Designing a minibinder against pyrimidine dimer DNA glycosylase

Target sequence: MQTFLPSADPSISASLLDNKRLNKQILECYQILNVLSGKSKGNGWRNHPAVLMWKGYERGLWHYVQAMIHEARKRGIRTENNESNLNALKDQCWDSWGNSAPSFWNDNNKLMRVTTTHKASLFDKDPVYYAKFAYAKHSVYNSPCCSTCKYYWITHELKKEKLNAS

Starting binder sequence: MDEAERFAKKALRDFARRHPDISAEELKEFQDFILDFVDFLENFNFKNYLYTPDGKLDRDFFLEVIEDNYEDFKALR

A model of the two together, with the target as the first chain:
Amino acid sequence: MQTFLPSADPSISASLLDNKRLNKQILECYQILNVLSGKSKGNGWRNHPAVLMWKGYERGLWHYVQAMIHEARKRGIRTENNESNLNALKDQCWDSWGNSAPSFWNDNNKLMRVTTTHKASLFDKDPVYYAKFAYAKHSVYNSPCCSTCKYYWITHELKKEKLNAS
Amino acid sequence: MDEAERFAKKALRDFARRHPDISAEELKEFQDFILDFVDFLENFNFKNYLYTPDGKLDRDFFLEVIEDNYEDFKALR
């Protein structure tokens, strides 16, 4: 599960995704918002780093998924079920959703790590479509938060920073 | 159990054969994680992701979900 950010701008990120990633991204955004809104029946996903990354910034994720839906509609991808689910959730939960952007949005180095690791991951998924991201595989910014992580997860980095503090 | 749950368990057994370093305990926890996702899709207006247009279970979707989330699942432990 991931919210792909090959760019800090959600509209640019949406334009860069292939159709399969774009369609799946809309589903995963709903899944994250559903968990953070307390509407999920299962609990297996609530501690996922992609979910925790948006905790307190649900309104930011809402705008992110609107950019994905806008791009999907331009491509002729059917989004009606996703839009219905998202709008119903927004109608119930908007007032409880936070709008406090995580610190990495204002940290150029961390943001570069996020976007670069996501580009490298997209290249791995489809090297032909994402050929222009091949450089990310060798970038100094392609540095996941740990040896077992695919991505740069701010929640894992903060956890490691606490464990290393004296 | 339902057809999607049985299919997901089959896909997880195939995944485990390709990854012999996975312990039985780790595989069971990951299976519960994946089955929660399948249940989410079945209980919300997202069943279309589980099936190809001809109404058959989408093997590629299940394998992608399993592969995409295993490394993140390991990091959560």

All structures and outcomes described here are computed rather than measured, so real binding may differ.

1. What happens when the starting binder receives D36T in helix 2 and N45D in the loop after it? Prediction: the pair is neutral. The starting design has no reliable placement on the target, so there are no earlier contacts to compare. In the variant, D45 rests against target N81 and hydrogen bonds to it, while T36 finds no lasting partner. This new bond brings no advantage, and the start remains the best design so far.

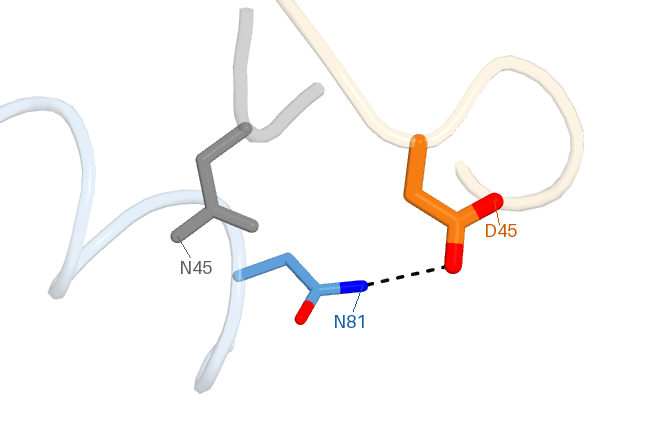
N45D beside target N81, with the old binder overlaid on the new pose, the old side chain gray, the new one orange and the target's residue blue. Here and below, any dashes link polar atoms that lie close in one sampled model; the text follows the consensus of the predictions, so the two can differ.

2. How does the binder respond to F37S in helix 2 and E64K in helix 4? Prediction: it ranks worse. One substitution replaces an aromatic ring with a small polar group, and the other reverses a charge. Neither version docks convincingly, so contacts cannot explain the decline.

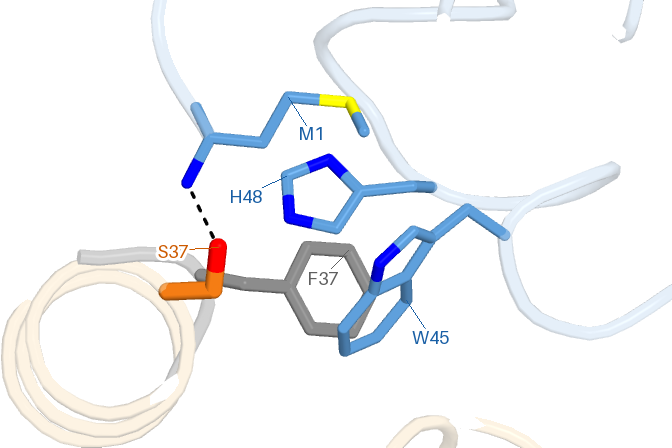
F37S near target M1, W45 and H48, with the old binder overlaid on the new pose.

3. What follows from N45H in the loop and D68L in helix 4? Prediction: the combination is deleterious. The loop gains an imidazole ring and the helix trades an acid for a hydrophobic group, but the binder's placement stays uncertain and the cause is unclear.

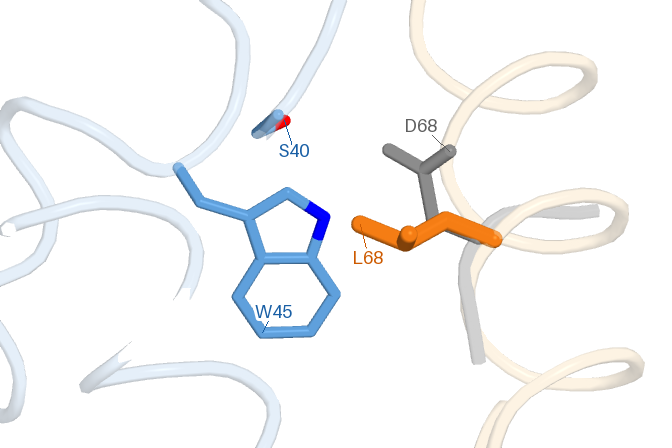
D68L near target S40 and W45, with the old binder overlaid on the new pose.

4. What is the effect of L41K in helix 2 with F61Y in helix 4? Prediction: the ranking is about the same. Both substitutions add polarity, through a positive charge and a hydroxyl. With no dependable pose before or after, this says little about what either position needs.

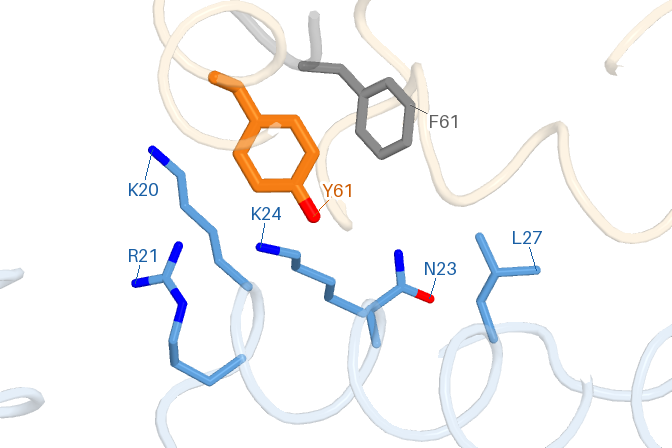
F61Y with target K20, R21, N23, K24 and L27.

5. How do E64L and L76F, both in helix 4, fare? Prediction: together they are neutral. L64 lies against target K20 and K24, whose long side chains offer nonpolar surface, and F76 meets target H48 and P49. These contacts do not lift the variant above the start, which is kept.

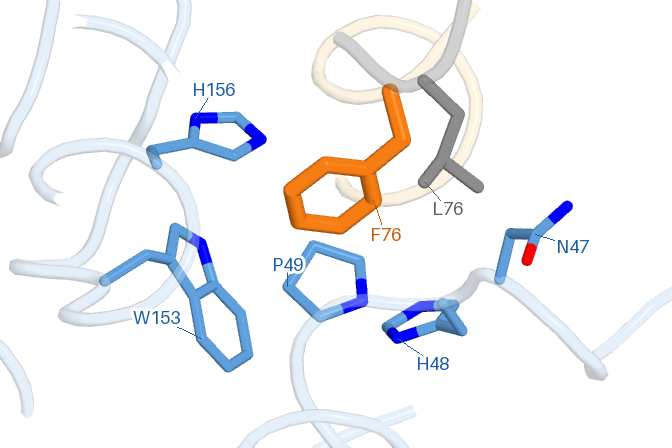
L76F with target N47, H48, P49, W153 and H156.

6. What comes of F33T in helix 2 and L76Q in helix 4? Prediction: the effect is neutral. Two hydrophobic side chains become polar, and the binder still has no settled position from which to read contacts.

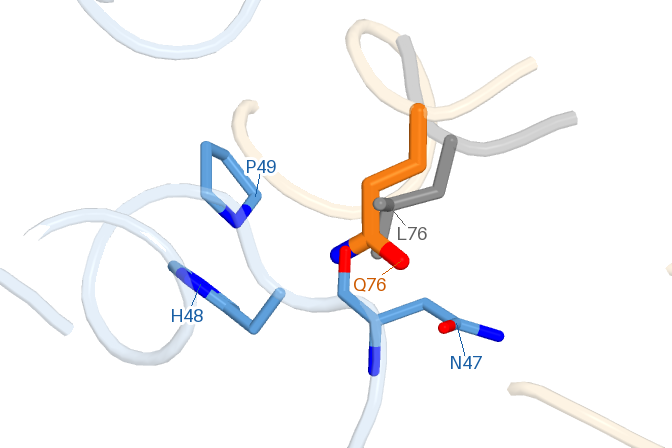
L76Q with target N47, H48 and P49.

7. What happens with N43E and F44H at the end of helix 2? Prediction: the pair is beneficial. The previously unplaced binder now has a defined pose. E43 lies against target K41 and forms a salt bridge with it. H44 packs against target Y30 and hydrogen bonds to it, and also makes a backbone hydrogen bond with target N85. Histidine keeps a flat ring while adding polar nitrogens that phenylalanine lacks, which plausibly suits a tyrosine partner, though the two substitutions cannot be credited separately. Both are carried forward in the new best design so far.

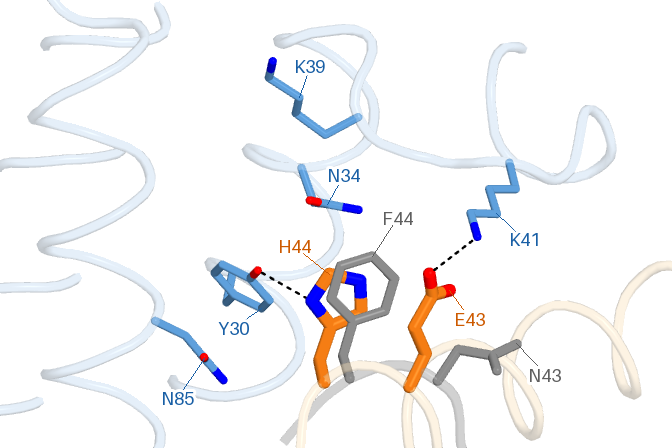
F44H and N43E with target Y30, N34, K39, K41 and N85.

8. How does this design respond to F33Y in helix 2 and V65S in helix 4? Prediction: it ranks worse. F33 touches target G44 and W45, whereas Y33 keeps only W45. Position 65 grazes target K24 either way. Elsewhere, binder D58 and F61 pick up target K20, but binder Y49 loses a hydrogen bond to target N23 and binder E64 its salt bridge with target K24. The added hydroxyls may unsettle the fit, and neither is kept.

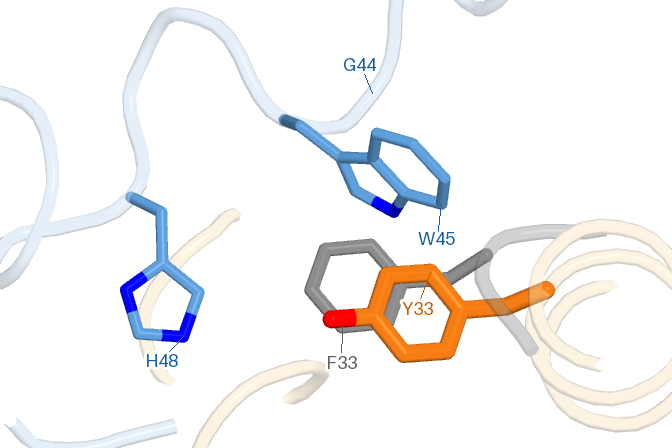
F33Y with target G44, W45 and H48.

9. What follows from F40A in helix 2 and D68Y in helix 4? Prediction: the pair is strongly deleterious. Beforehand, F40 covers target Y30, Q31 and N34, and D68 forms salt bridges with target K24 and K125. Alanine cannot fill the ring's space, and tyrosine has no negative charge to offer the lysines. The binder loses its defined pose, and either change could be responsible.

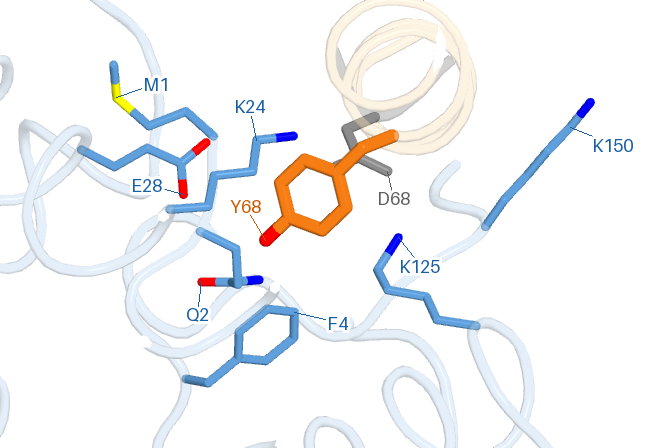
D68Y with nearby target residues, including K24, E28, K125 and K150.

10. What is the effect of F40I in helix 2 with F46S in helix 3? Prediction: the variant ranks worse. Of the three target residues that F40 touches, I40 retains only Q31. F46 spreads across target L27, Y30, N81, N82 and N85, while S46 merely brushes L27 and N82. The hydrogen bond from binder H44 to target Y30 also disappears. This patch seems to favor broad rings, so both phenylalanines stay.

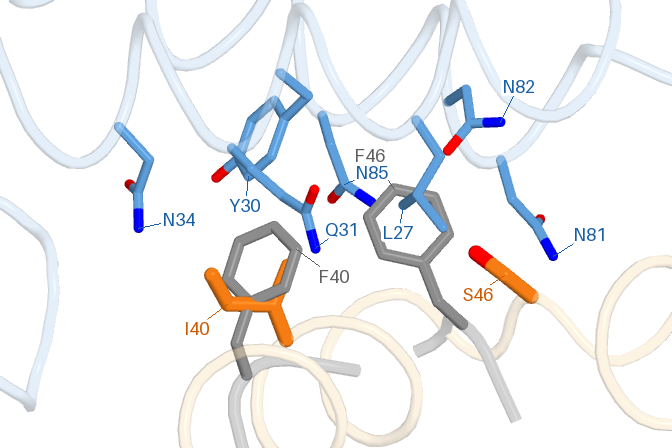
F46S and F40I with target L27, Y30, Q31, N34, N81, N82 and N85.

11. How do L41V and E43Y, both in helix 2, fare? Prediction: the design ranks far worse. In the best design so far, binder L41 contacts target L27 and binder E43 pairs with target K41. Valine has a shorter reach and tyrosine cannot make that salt bridge. The variant no longer docks reliably, so the damage cannot be traced to one position.

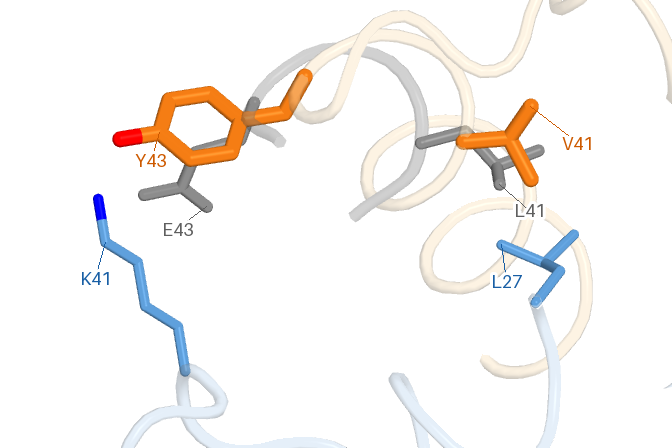
L41V and E43Y with target L27 and K41.

12. What comes of Y49V in helix 3 and Y51E in the following loop? Prediction: the pair is strongly beneficial. Y49 hydrogen bonds to target N23 and N82 and lies against N23 and L27. V49 gives up those bonds and nestles against target N23, K24 and L27. Position 51 has no persistent contact in either form. The pose shifts: binder F37 and F40 reach target L27, and binder N45 gains a backbone hydrogen bond with target N82. Some packing is lost, including binder E43 against target K41. The compact valine may let the binder settle around L27, although E51 could contribute indirectly. Both substitutions join the best design so far.

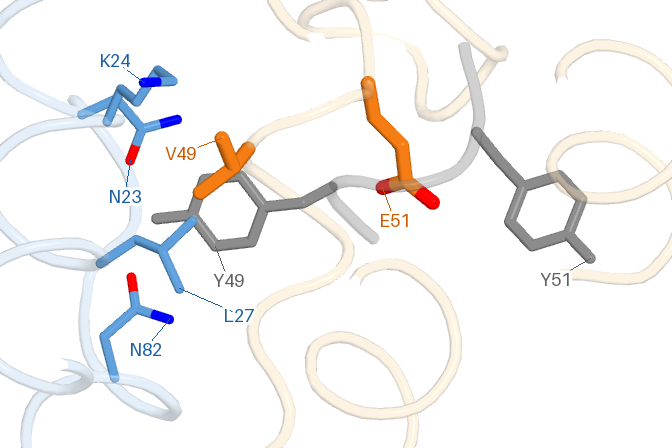
Y49V and Y51E with target N23, K24, L27 and N82.

13. What happens with D72S and K74L in helix 4? Prediction: the combination is deleterious. D72 hydrogen bonds to target H48 and the backbone of target M1, and packs against M1 and W45. S72 keeps both bonds and the W45 contact but loses the packing with M1. Position 74 stays off the target. Farther away, binder N45 and N48 lose their hydrogen bonds with target N82. A smaller, uncharged residue may hold this end less well, but K74L could also matter.

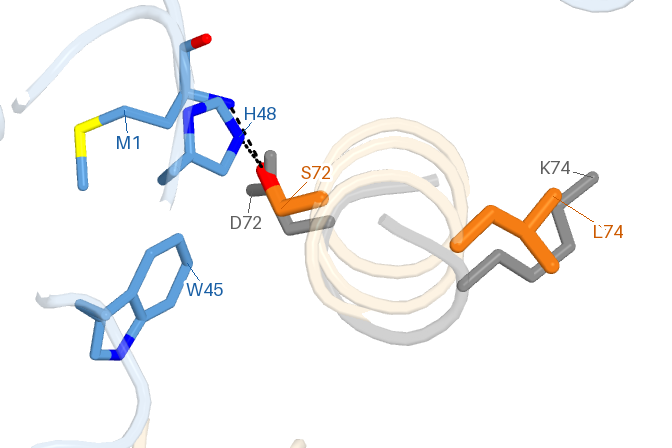
D72S with K74L in the same variant, shown with target M1, W45 and H48.

14. What follows from T52D, in the loop after helix 3, together with D72S? Prediction: the variant ranks far worse. T52 has no regular partner, and D52 only skims target K20. S72 preserves the contacts of D72, but binder N45 and N48 again lose their bonds to target N82, and binder F46 leaves target I26. The local contacts do not account for so large a drop.

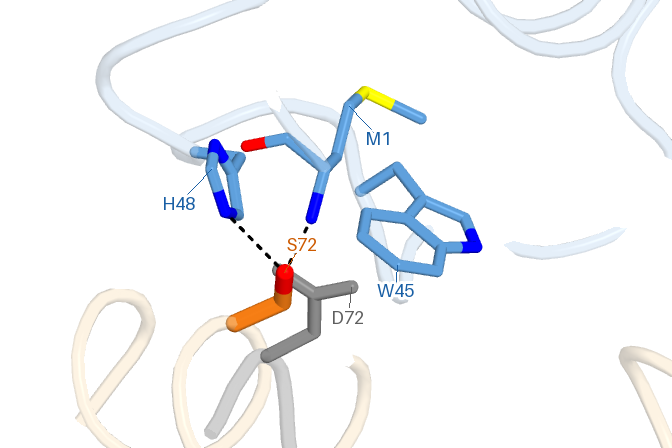
D72S with target M1, W45 and H48.

15. How does the binder respond to N48P in helix 3 and F61Y in helix 4? Prediction: the effect is strongly deleterious. Binder N48 hydrogen bonds to target N23 and N82, whereas P48 makes only a glancing contact with N23. F61 rests on target K20 and K24, and Y61 on K20 alone. Binder N45, F46 and V49 each lose a contact too. Proline has no polar side chain and can distort a helix, making it a plausible cause, though F61Y may share the cost.

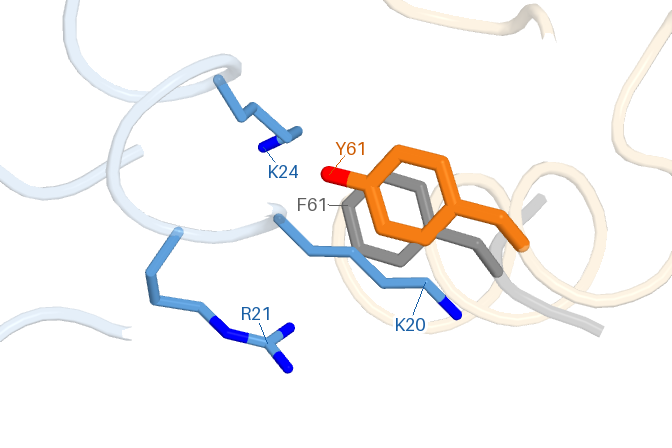
F61Y with target K20, R21 and K24.

16. What is the effect of E64T with D72S in helix 4? Prediction: the design ranks far worse. E64 forms salt bridges with target R21 and K125, and the short, uncharged T64 reaches neither. S72 keeps its hydrogen bonds but no longer packs against target M1, and binder N45 and N48 lose their bonds to target N82. Removing two acids from a helix that faces basic residues probably weakens the charge match.

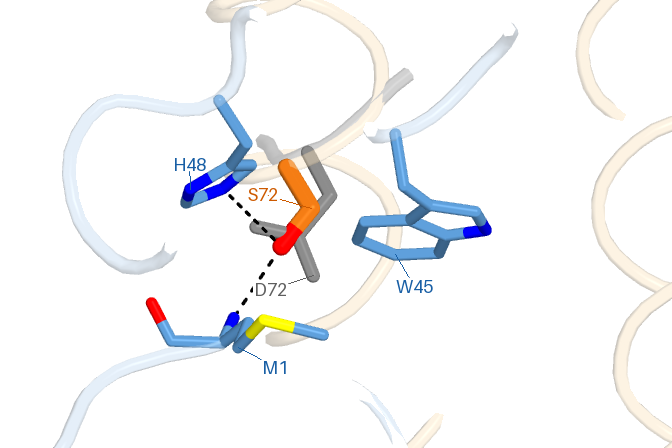
D72S with target M1, W45 and H48.

17. How do T52D in the loop and F61W in helix 4 fare? Prediction: the pair is neutral and is not adopted. W61 keeps the phenylalanine's contacts with target K20 and K24 and adds R21, while D52 just grazes K20. Binder F46 gains target N85, and binder N48 bonds to the backbone of target R78. The bonds from binder N45 and N48 to target N82 vanish here too, so their loss alone is unlikely to explain the earlier declines. Tolerance of T52D also points toward D72S in round 14, unless W61 is masking a cost.

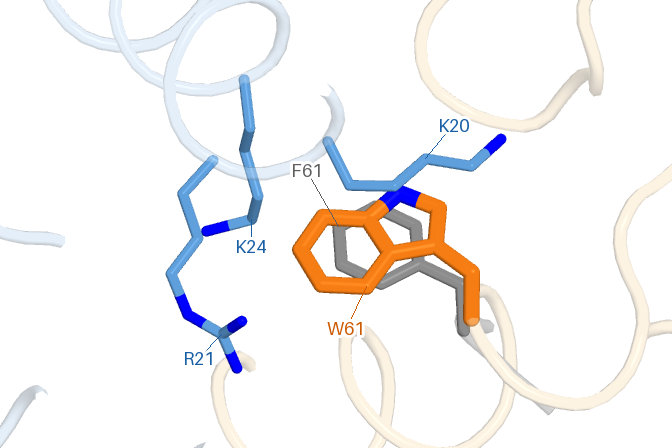
F61W with target K20, R21 and K24.

18. What comes of K10R in helix 1 and E64T in helix 4? Prediction: the combination is deleterious. Position 10 stays positive and makes no sustained target contact. T64 again forfeits the salt bridges with target R21 and K125, and binder E71 loses its own with target K150. The hydrogen bonds around target N82 rearrange much as in round 17. Since K10R is conservative and away from the interface, the missing acid is the likelier cause.

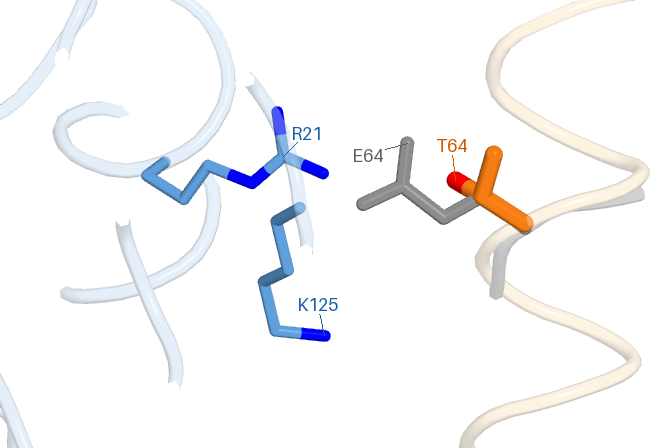
E64T with target R21 and K125.

The best design overall comes from round 12 and carries N43E, F44H, Y49V and Y51E. It ranks far better than the start and has a confidently predicted interface.

Final binder sequence: MDEAERFAKKALRDFARRHPDISAEELKEFQDFILDFVDFLEEHNFKNVLETPDGKLDRDFFLEVIEDNYEDFKALR

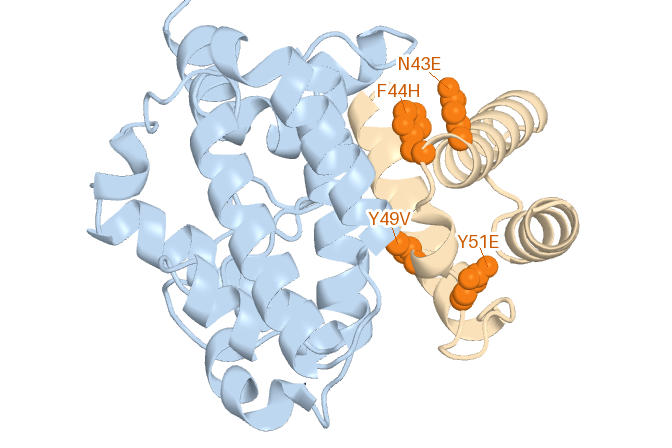
The final complex, with the target pale blue, the binder pale orange and the side chains that differ from the start as orange spheres.

What does this target want from a binder? The predictions favor a hydrophobic cluster around target L27, made of binder F37, F40, L41, F46 and V49. Broad rings appear to suit positions 40 and 46, which also cover target Y30, and a compact side chain suits 49. At the rim, binder H44 hydrogen bonds with target Y30, and binder N45 and N48 engage the target asparagines N23, N81 and N82 between them.

The target's basic surface is matched by acids on the binder: D58 for K20, E64 for R21 and K125, D68 for K24 and K125, and E71 for K150. Binder F61 and V65 pack against target K24, and tryptophan seems tolerated at 61. Binder F33, D72 and L76 gather around target W45, with D72 also bonding to target M1 and H48.

The predictions argue against shrinking the side chains at 40, 41 and 46, putting proline at 48, or removing the acids at 43, 64, 68 and 72. Every substitution is tested in a pair, so these preferences are inferences, best supported where a position recurs with different partners, as 40, 64 and 72 do.